# Recognition of a tyrosine-rich face on a DUF5348 protein

A tyrosine stands out on one strand of the target, a DUF5348 domain-containing protein from Eubacteriales, where successive helical turns of an 89-residue minibinder meet its ring.

Target sequence: MVKKKGVLCYDRESGRYDIYFGNGSYYGGLHCGDCFDVEMDGDWVPVRIEMNDDWYLVGVPKVRLDGLTVRADWYE

Starting binder: FLELYKALKASEVQDFTLSEFKFLVEMEAAMGNGDEALAIAVRYVNKKALTNEEFEEVLELAKKVKERFDEEDVDLKYEYLEHKYARRQ

Computed backbone of the complex, before any changes:
């Protein structure tokens, strides 16, 4: 298990965020309490995703989630 | 042009016309912000219902940005856009 860079992306069908890792591979849908790192100003910042009225990240100032560079545990 | 840029940055991407979207992406790219330009594109395709033709225009612009910036994060976001377009077919 390694941390792999991906793109945080909204899936309208599921109503959940997911992470795209490249080559057609996804995290598989994020759930409340899931943890990963967000790239902010060249640093990796640990966050937890939660949902209350809308999805948000605990650990960083308020930010638009779609399109963020992230890294998460990846099973090879 | 600055006032339009500021207004679009304060607005939600799903409210953009395709022309407004392209303006914002081109402004970010012109300022050297290739990663943000592609992040805006990811948001747009995920938050707004686009026709295939509109999506193809997004891809065309994103490809120009990707070619200009040659950065890993930019490449990954472009790959996501291509992947998302392919899944629509």
């Amino acid at each position: 298990m390694v941390k792999k860079k991906g793109v945080l992306c909204y899936d309208r069908e599921s109503g959940r965020y997911d992470i795209y890792f490249g080559n057609g591979s996804y995290y598989g849908g994020l759930h409340c309490g899931d943890c990963f790192d967000v790239e902010m100003d060249g640093d990796w910042v640990p966050v937890r995703i939660e949902m209350n009225d809308d999805w948000y990240l605990v650990g960083v100032p308020k930010v638009r989630l779609d399109g963020l560079t992230v890294r998460a545990d990846w099973y090879e | 042009f600055l006032e339009l840029y500021k207004a679009l940055k304060a607005s939600e991407v799903q409210d953009f016309t395709l022309s407004e979207f392209k303006f914002l992406v081109e402004m970010e790219a012109a300022m050297g912000n290739g990663d943000e330009a592609l992040a805006i594109a990811v948001r747009y395709v995920n938050k707004k219902a686009l026709t295939n033709e509109e999506f193809e225009e997004v891809l065309e612009l994103a490809k120009k940005v990707k070619e200009r910036f040659d950065e890993e994060d930019v490449d990954l976001k472009y790959e996501y856009l291509e992947h998302k377009y392919a899944r629509r077919q």

That tyrosine is the target's Y20. Binder helix 5 runs across it, from target K5 to Y26. Helix 3 covers target D66 and G67, while the end of helix 1 and the following loop meet target R64.

All structures and effects come from computational prediction and interface scoring, with no experimental confirmation. Each round swaps binder residues in the baseline, the best design so far.

## Around Y20 and R64 of the target

Round 1 swaps E to L at position 12 and Y to R at position 80, and is predicted to impair binding greatly. L12 gives up the salt bridge to target R64. R80 still reaches target C9 and Y20 and adds hydrogen bonds, but these may be poor compensation for an aromatic ring.

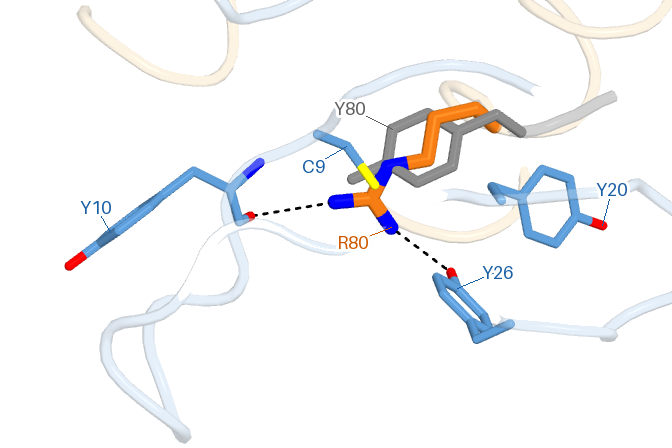
Y to R at position 80, with the old side chain gray, the new orange, and target C9, Y10, Y20 and Y26 blue. In every panel, a dashed line is a polar contact in that particular model; the description keeps to bonds found in a majority of the models.

In round 2, K to R at position 47 with L to W at position 76 ranks far worse. R47 gains a salt bridge to target D66. The tryptophan, perhaps too bulky, leaves the leucine's place over target K5, G6 and V7 for F21 and G22.

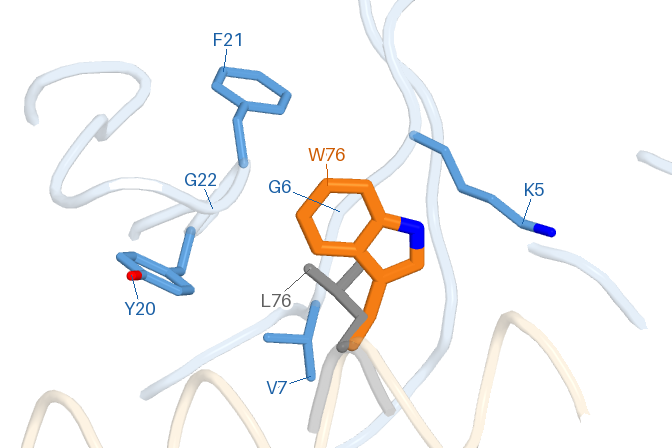
L to W at position 76, with target K5 to V7 and Y20 to G22.

Round 3 combines E to K at position 12, R to P at 43 and R to M at 87, and is predicted to be neutral. Target R64 loses its original partners but pairs with binder E36, possibly in compensation. The starting design remains the baseline.

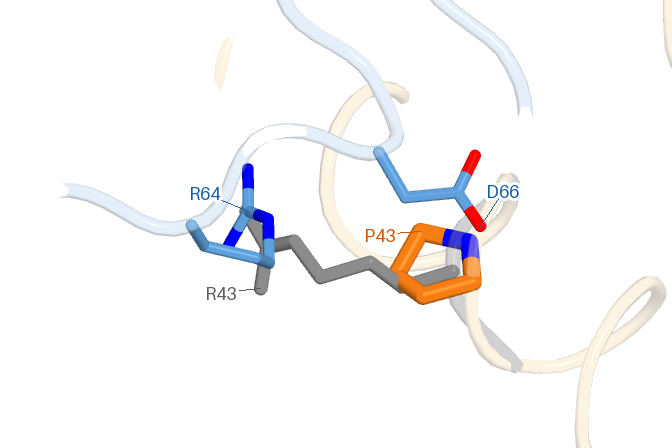
R to P at position 43, with target R64 and D66.

Round 4, A to D at position 49 and E to D at 79, is predicted to improve binding, and both swaps are kept. D49 forms a salt bridge with target R12, which alanine only grazes. The shorter D79 preserves hydrogen bonds to target Y20 and the N23 backbone. Either swap could be responsible.

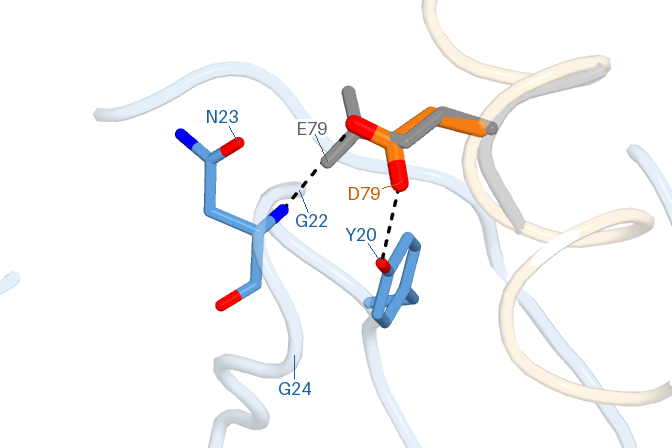
E to D at position 79, with target Y20, G22, N23 and G24.

For round 5, K to R at position 47 and Y to V at 80, the predicted effect is strongly negative. R47 finds no stable partner, V80 loses target C9, and binder D49 loses its salt bridge. Valine may be too small to replace the ring.

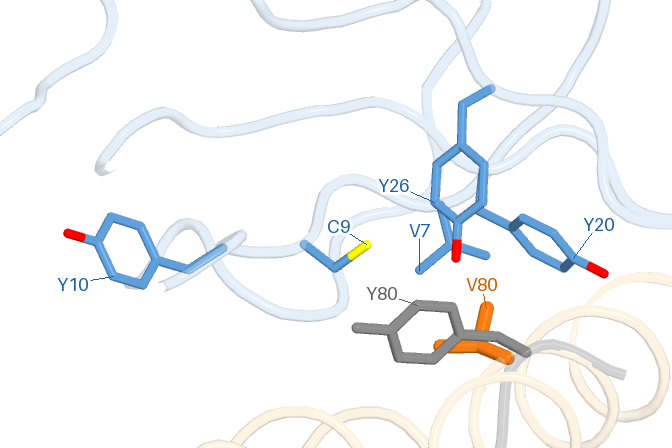
Y to V at position 80, with target V7, C9, Y20 and Y26.

Round 6 swaps A to N at position 39, K to A at 47 and L to F at 76, and is far inferior by the score. N39 stays against target G67, while A47 loses target D66. Like tryptophan, F76 spreads toward target F21 and G22, and binder D79 loses its bond to target N23, suggesting crowding.

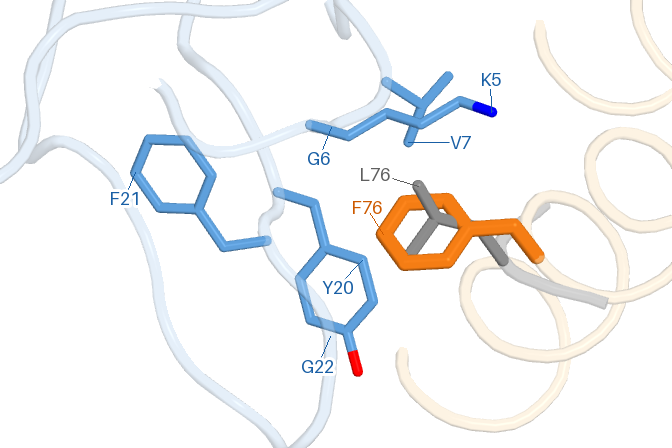
L to F at position 76, with target K5 to V7 and Y20 to G22.

## Along helix 5 and helix 3

Round 7 brings D to N at position 73 and H to Y at 83, ranks better and becomes the baseline. D73 pairs with target K5 but sits near the like-charged target E39. The neutral amide hydrogen bonds to both, plausibly relieving repulsion. Y83 adds contact with target G24 but drops a hydrogen bond to Y26. Their contributions cannot be separated.

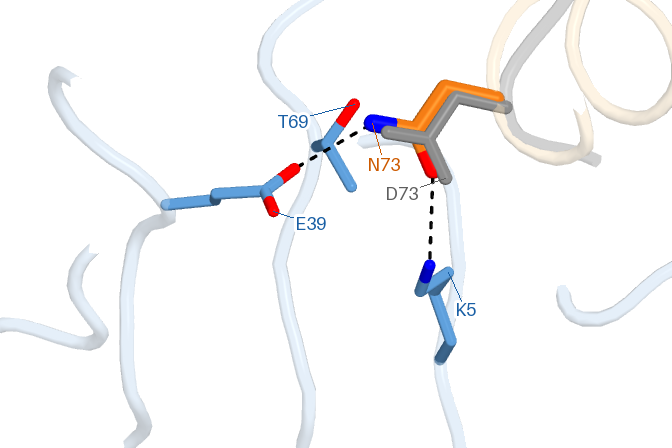
D to N at position 73, with target K5, E39 and T69.

In round 8, S to M at position 11 and K to A at 47 are predicted to be neutral, and neither is kept. Position 11 bonds to target R64 through its backbone, which methionine also supplies, and binder K47 only skims the target in this baseline.

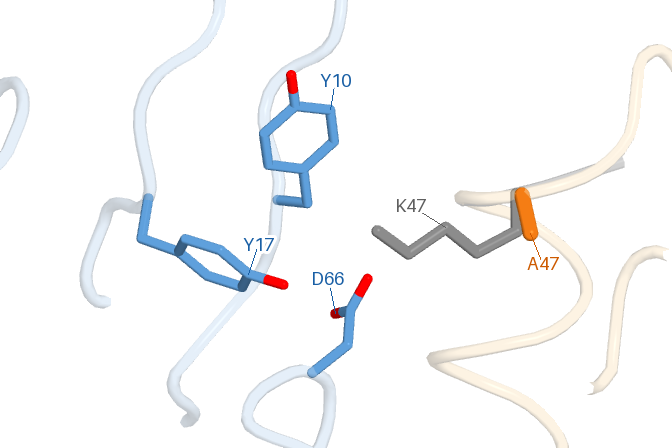
K to A at position 47, with target Y10, Y17 and D66.

Round 9 swaps L to V at position 76, D to F at 79 and Y to F at 83, and is predicted to be highly deleterious. F83 retains the tyrosine's contacts. The likelier costs are V76 falling short of the target's K5 to V7 strand, and F79 forfeiting the aspartate's hydrogen bonds.

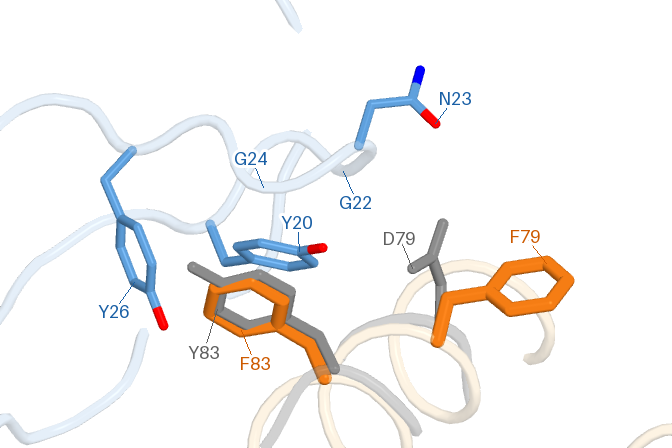
Y to F at position 83 and D to F at 79, with target Y20, N23 and Y26.

Round 10, with A to Y at position 39, K to A at 47 and N to V at 73, ranks worse. Y39 touches more of the target, yet binder K9 and S11 lose their backbone bonds to target R64. V73 cannot hydrogen bond to target K5 or E39.

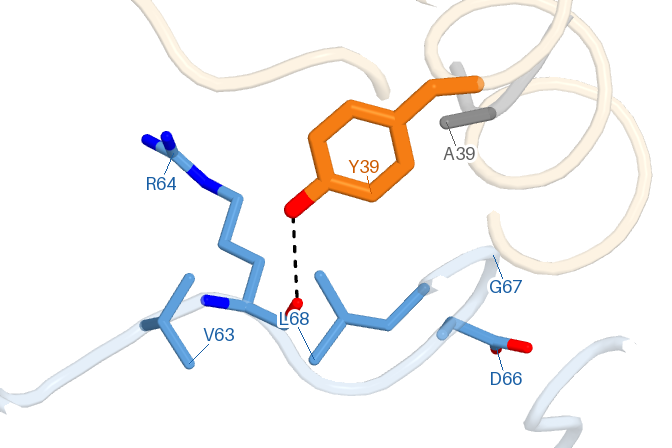
A to Y at position 39, with target R64, D66, G67 and L68.

The swaps of round 11, S to Q at position 11 and D to V at 79, are predicted to impair binding severely. Q11 keeps its backbone bond, as methionine does. Suspicion therefore falls on V79, which lacks the carboxylate that links target Y20 and N23.

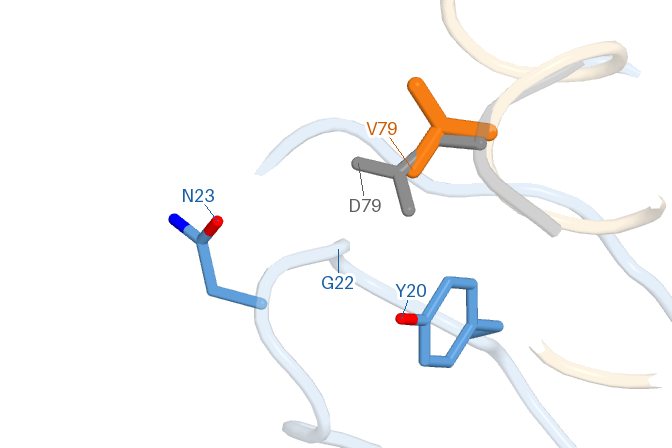
D to V at position 79, with target Y20, G22 and N23.

## The charged rim

Round 12 pairs E to Y at position 12 with N to E at 73, and the predicted effect is negative. Y12 loses the salt bridge to target R64. E73 makes one with target K5, but returns a negative charge to the vicinity of target E39.

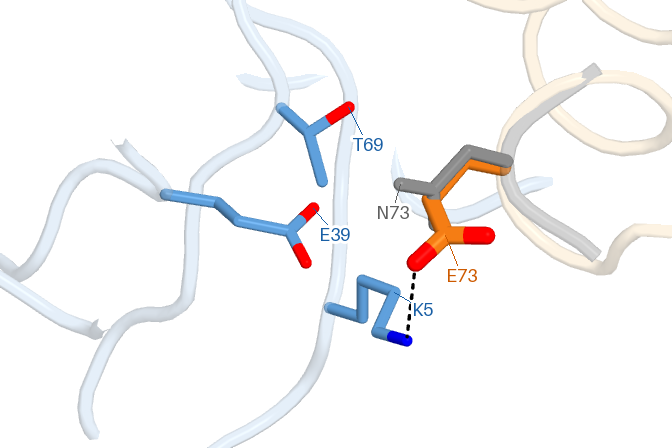
N to E at position 73, with target K5, E39 and T69.

In round 13, N to Q at position 46 with N to T at 73 is inferior by the score. The longer Q46 still touches target D66 but loses the hydrogen bond. T73 rests on target T69 without bonding to K5 or E39. Reach seems to matter as well as polarity.

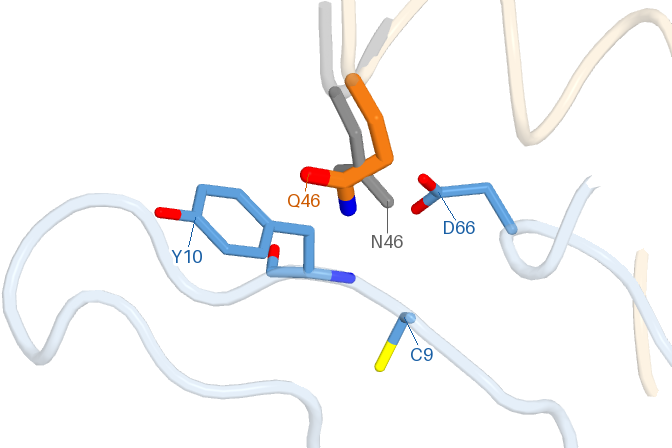
N to Q at position 46, with target C9, Y10 and D66.

Round 14 swaps K to E at positions 9 and 48, and is predicted to be deleterious. E9 keeps its backbone bond to target R64, and E48 gains one to target R12. However, binder E12 loses its salt bridge, perhaps because the charge reversals disturb the local arrangement.

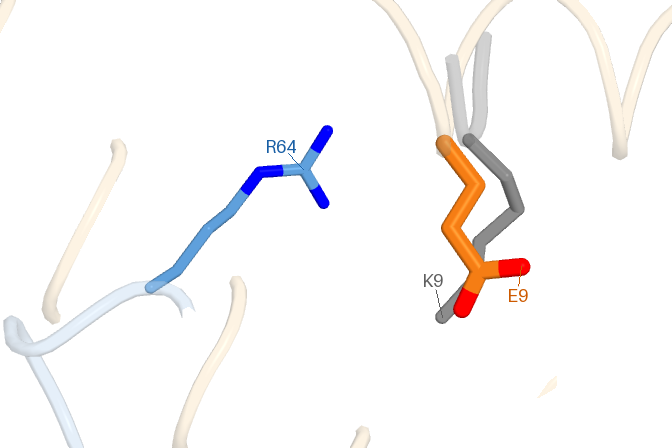
K to E at position 9, with target R64.

## Helix 5 and positions outside the interface

Round 15, L to I at position 76 and K to Y at 77, ranks far worse. In the baseline, L76 covers target K5 to V7, and K77 hydrogen bonds to target G67 and T69. The variant cannot be placed reliably, so no new contacts can explain the result.

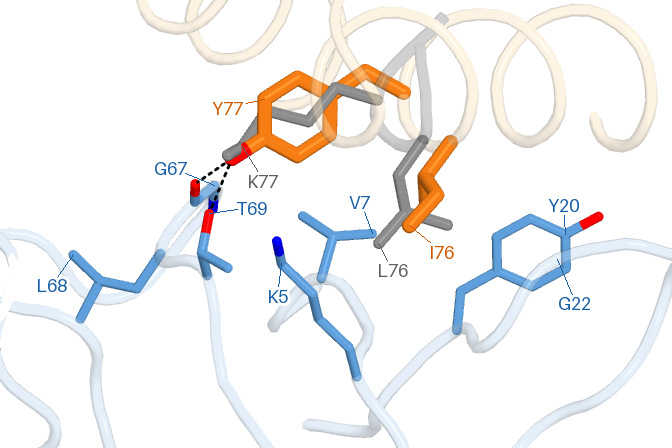
L to I at position 76 and K to Y at 77, with target K5, V7, G67 and T69.

Round 16 swaps F to S at position 1, Y to F at 44 and Y to N at 83. The set is predicted to be beneficial and is carried forward. N83 stays against target Y20 and hydrogen bonds to Y26. Positions 1 and 44 have no lasting target contact, though they could contribute indirectly.

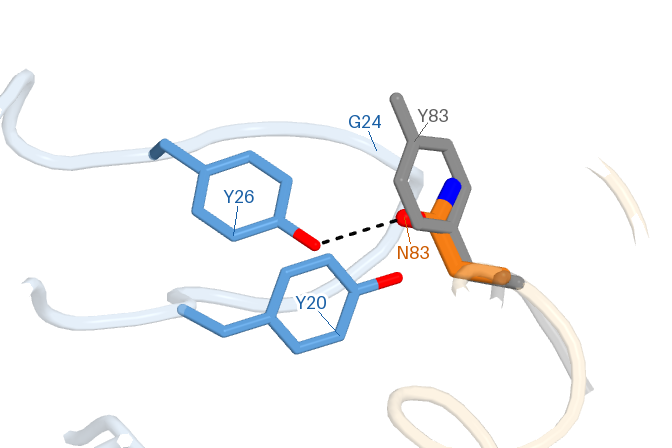
Y to N at position 83, with target Y20, G24 and Y26.

For round 17, K to R at position 6 and Y to F at 78, the predicted effect is neutral, and the baseline stands. Neither position engages the target consistently, before or after.

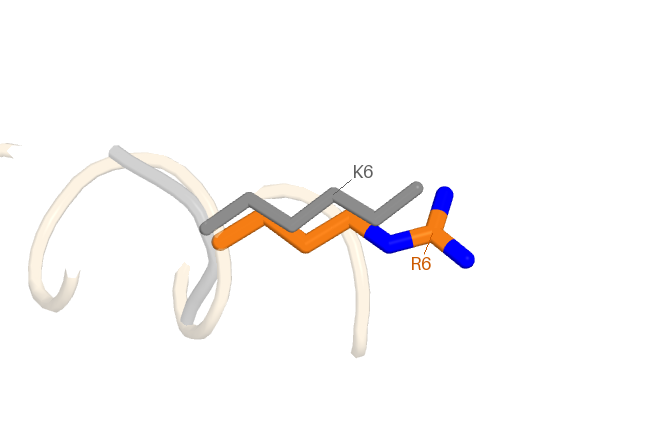
K to R at position 6, with no target residue near enough to draw.

## The target's R64 loop

Round 18 swaps K to R at position 9, E to W at 12 and D to S at 49, and is predicted to impair binding. R9 retains its backbone bond, and W12 lies along target K62 to R64. That added surface apparently cannot offset the lost salt bridges to target R64 and R12.

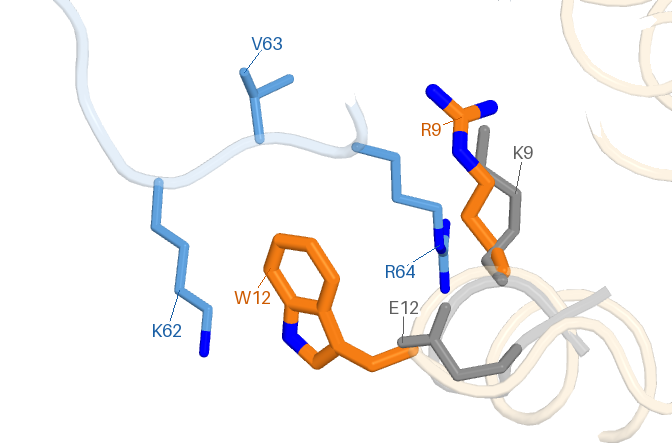
E to W at position 12 and K to R at 9, with target K62 to R64 and the old binder overlaid on the new pose.

In round 19, R to Y at position 43 with Y to M at 80 ranks worse. Y43 loses the bond to the target's D66 backbone, and M80 no longer reaches target Y26. Target R64 changes partners much as in the neutral round 3, which hints that the missing ring at 80 is the cost.

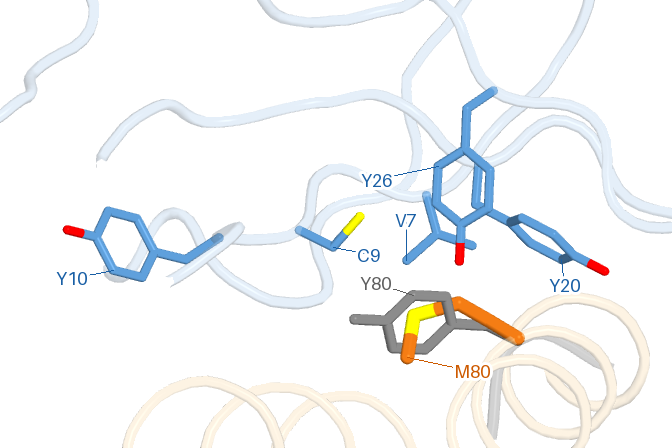
Y to M at position 80, with target C9, Y20 and Y26.

## The whole interface

The best design comes from round 16 and ranks far better than the start. It carries S1, F44, D49, N73, D79 and N83.

Final binder: SLELYKALKASEVQDFTLSEFKFLVEMEAAMGNGDEALAIAVRFVNKKDLTNEEFEEVLELAKKVKERFDEENVDLKYDYLENKYARRQ

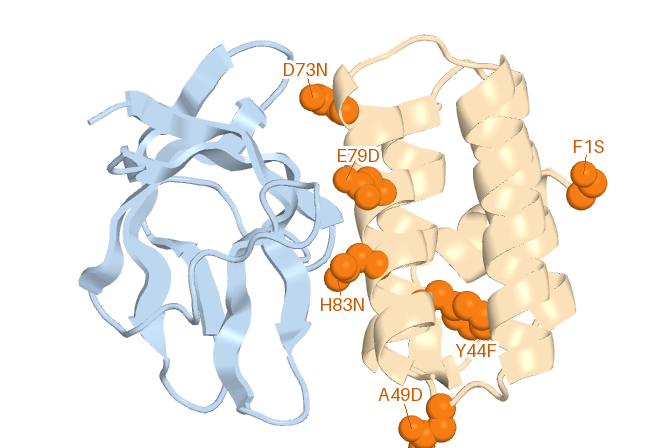
The final complex, with the target pale blue, the binder pale orange and side chains that differ from the start as orange spheres.

Because every round changes several residues, preferences at single positions are inferences. The predictions favor an interface carried by binder helix 5: leucine at 76 over target K5 to V7, a carboxylate at 79 linking target Y20 and N23, and tyrosine at 80 against target C9, Y20 and Y26. Around these, they favor a neutral amide at 73 between target K5 and E39, and retain lysine at 77. Position 83 needs no ring, as asparagine serves there.

At the rim, they favor acids at 12 and 49 facing target R64 and R12, although the former can be lost when binder E36 steps in, and asparagine at 46 for target D66. They disfavor designs with aromatic or beta-branched residues at 76, hydrophobic residues at 79, nonaromatic residues at 80 or an acid at 73, and those that gain bulk at the expense of well-placed polar bonds.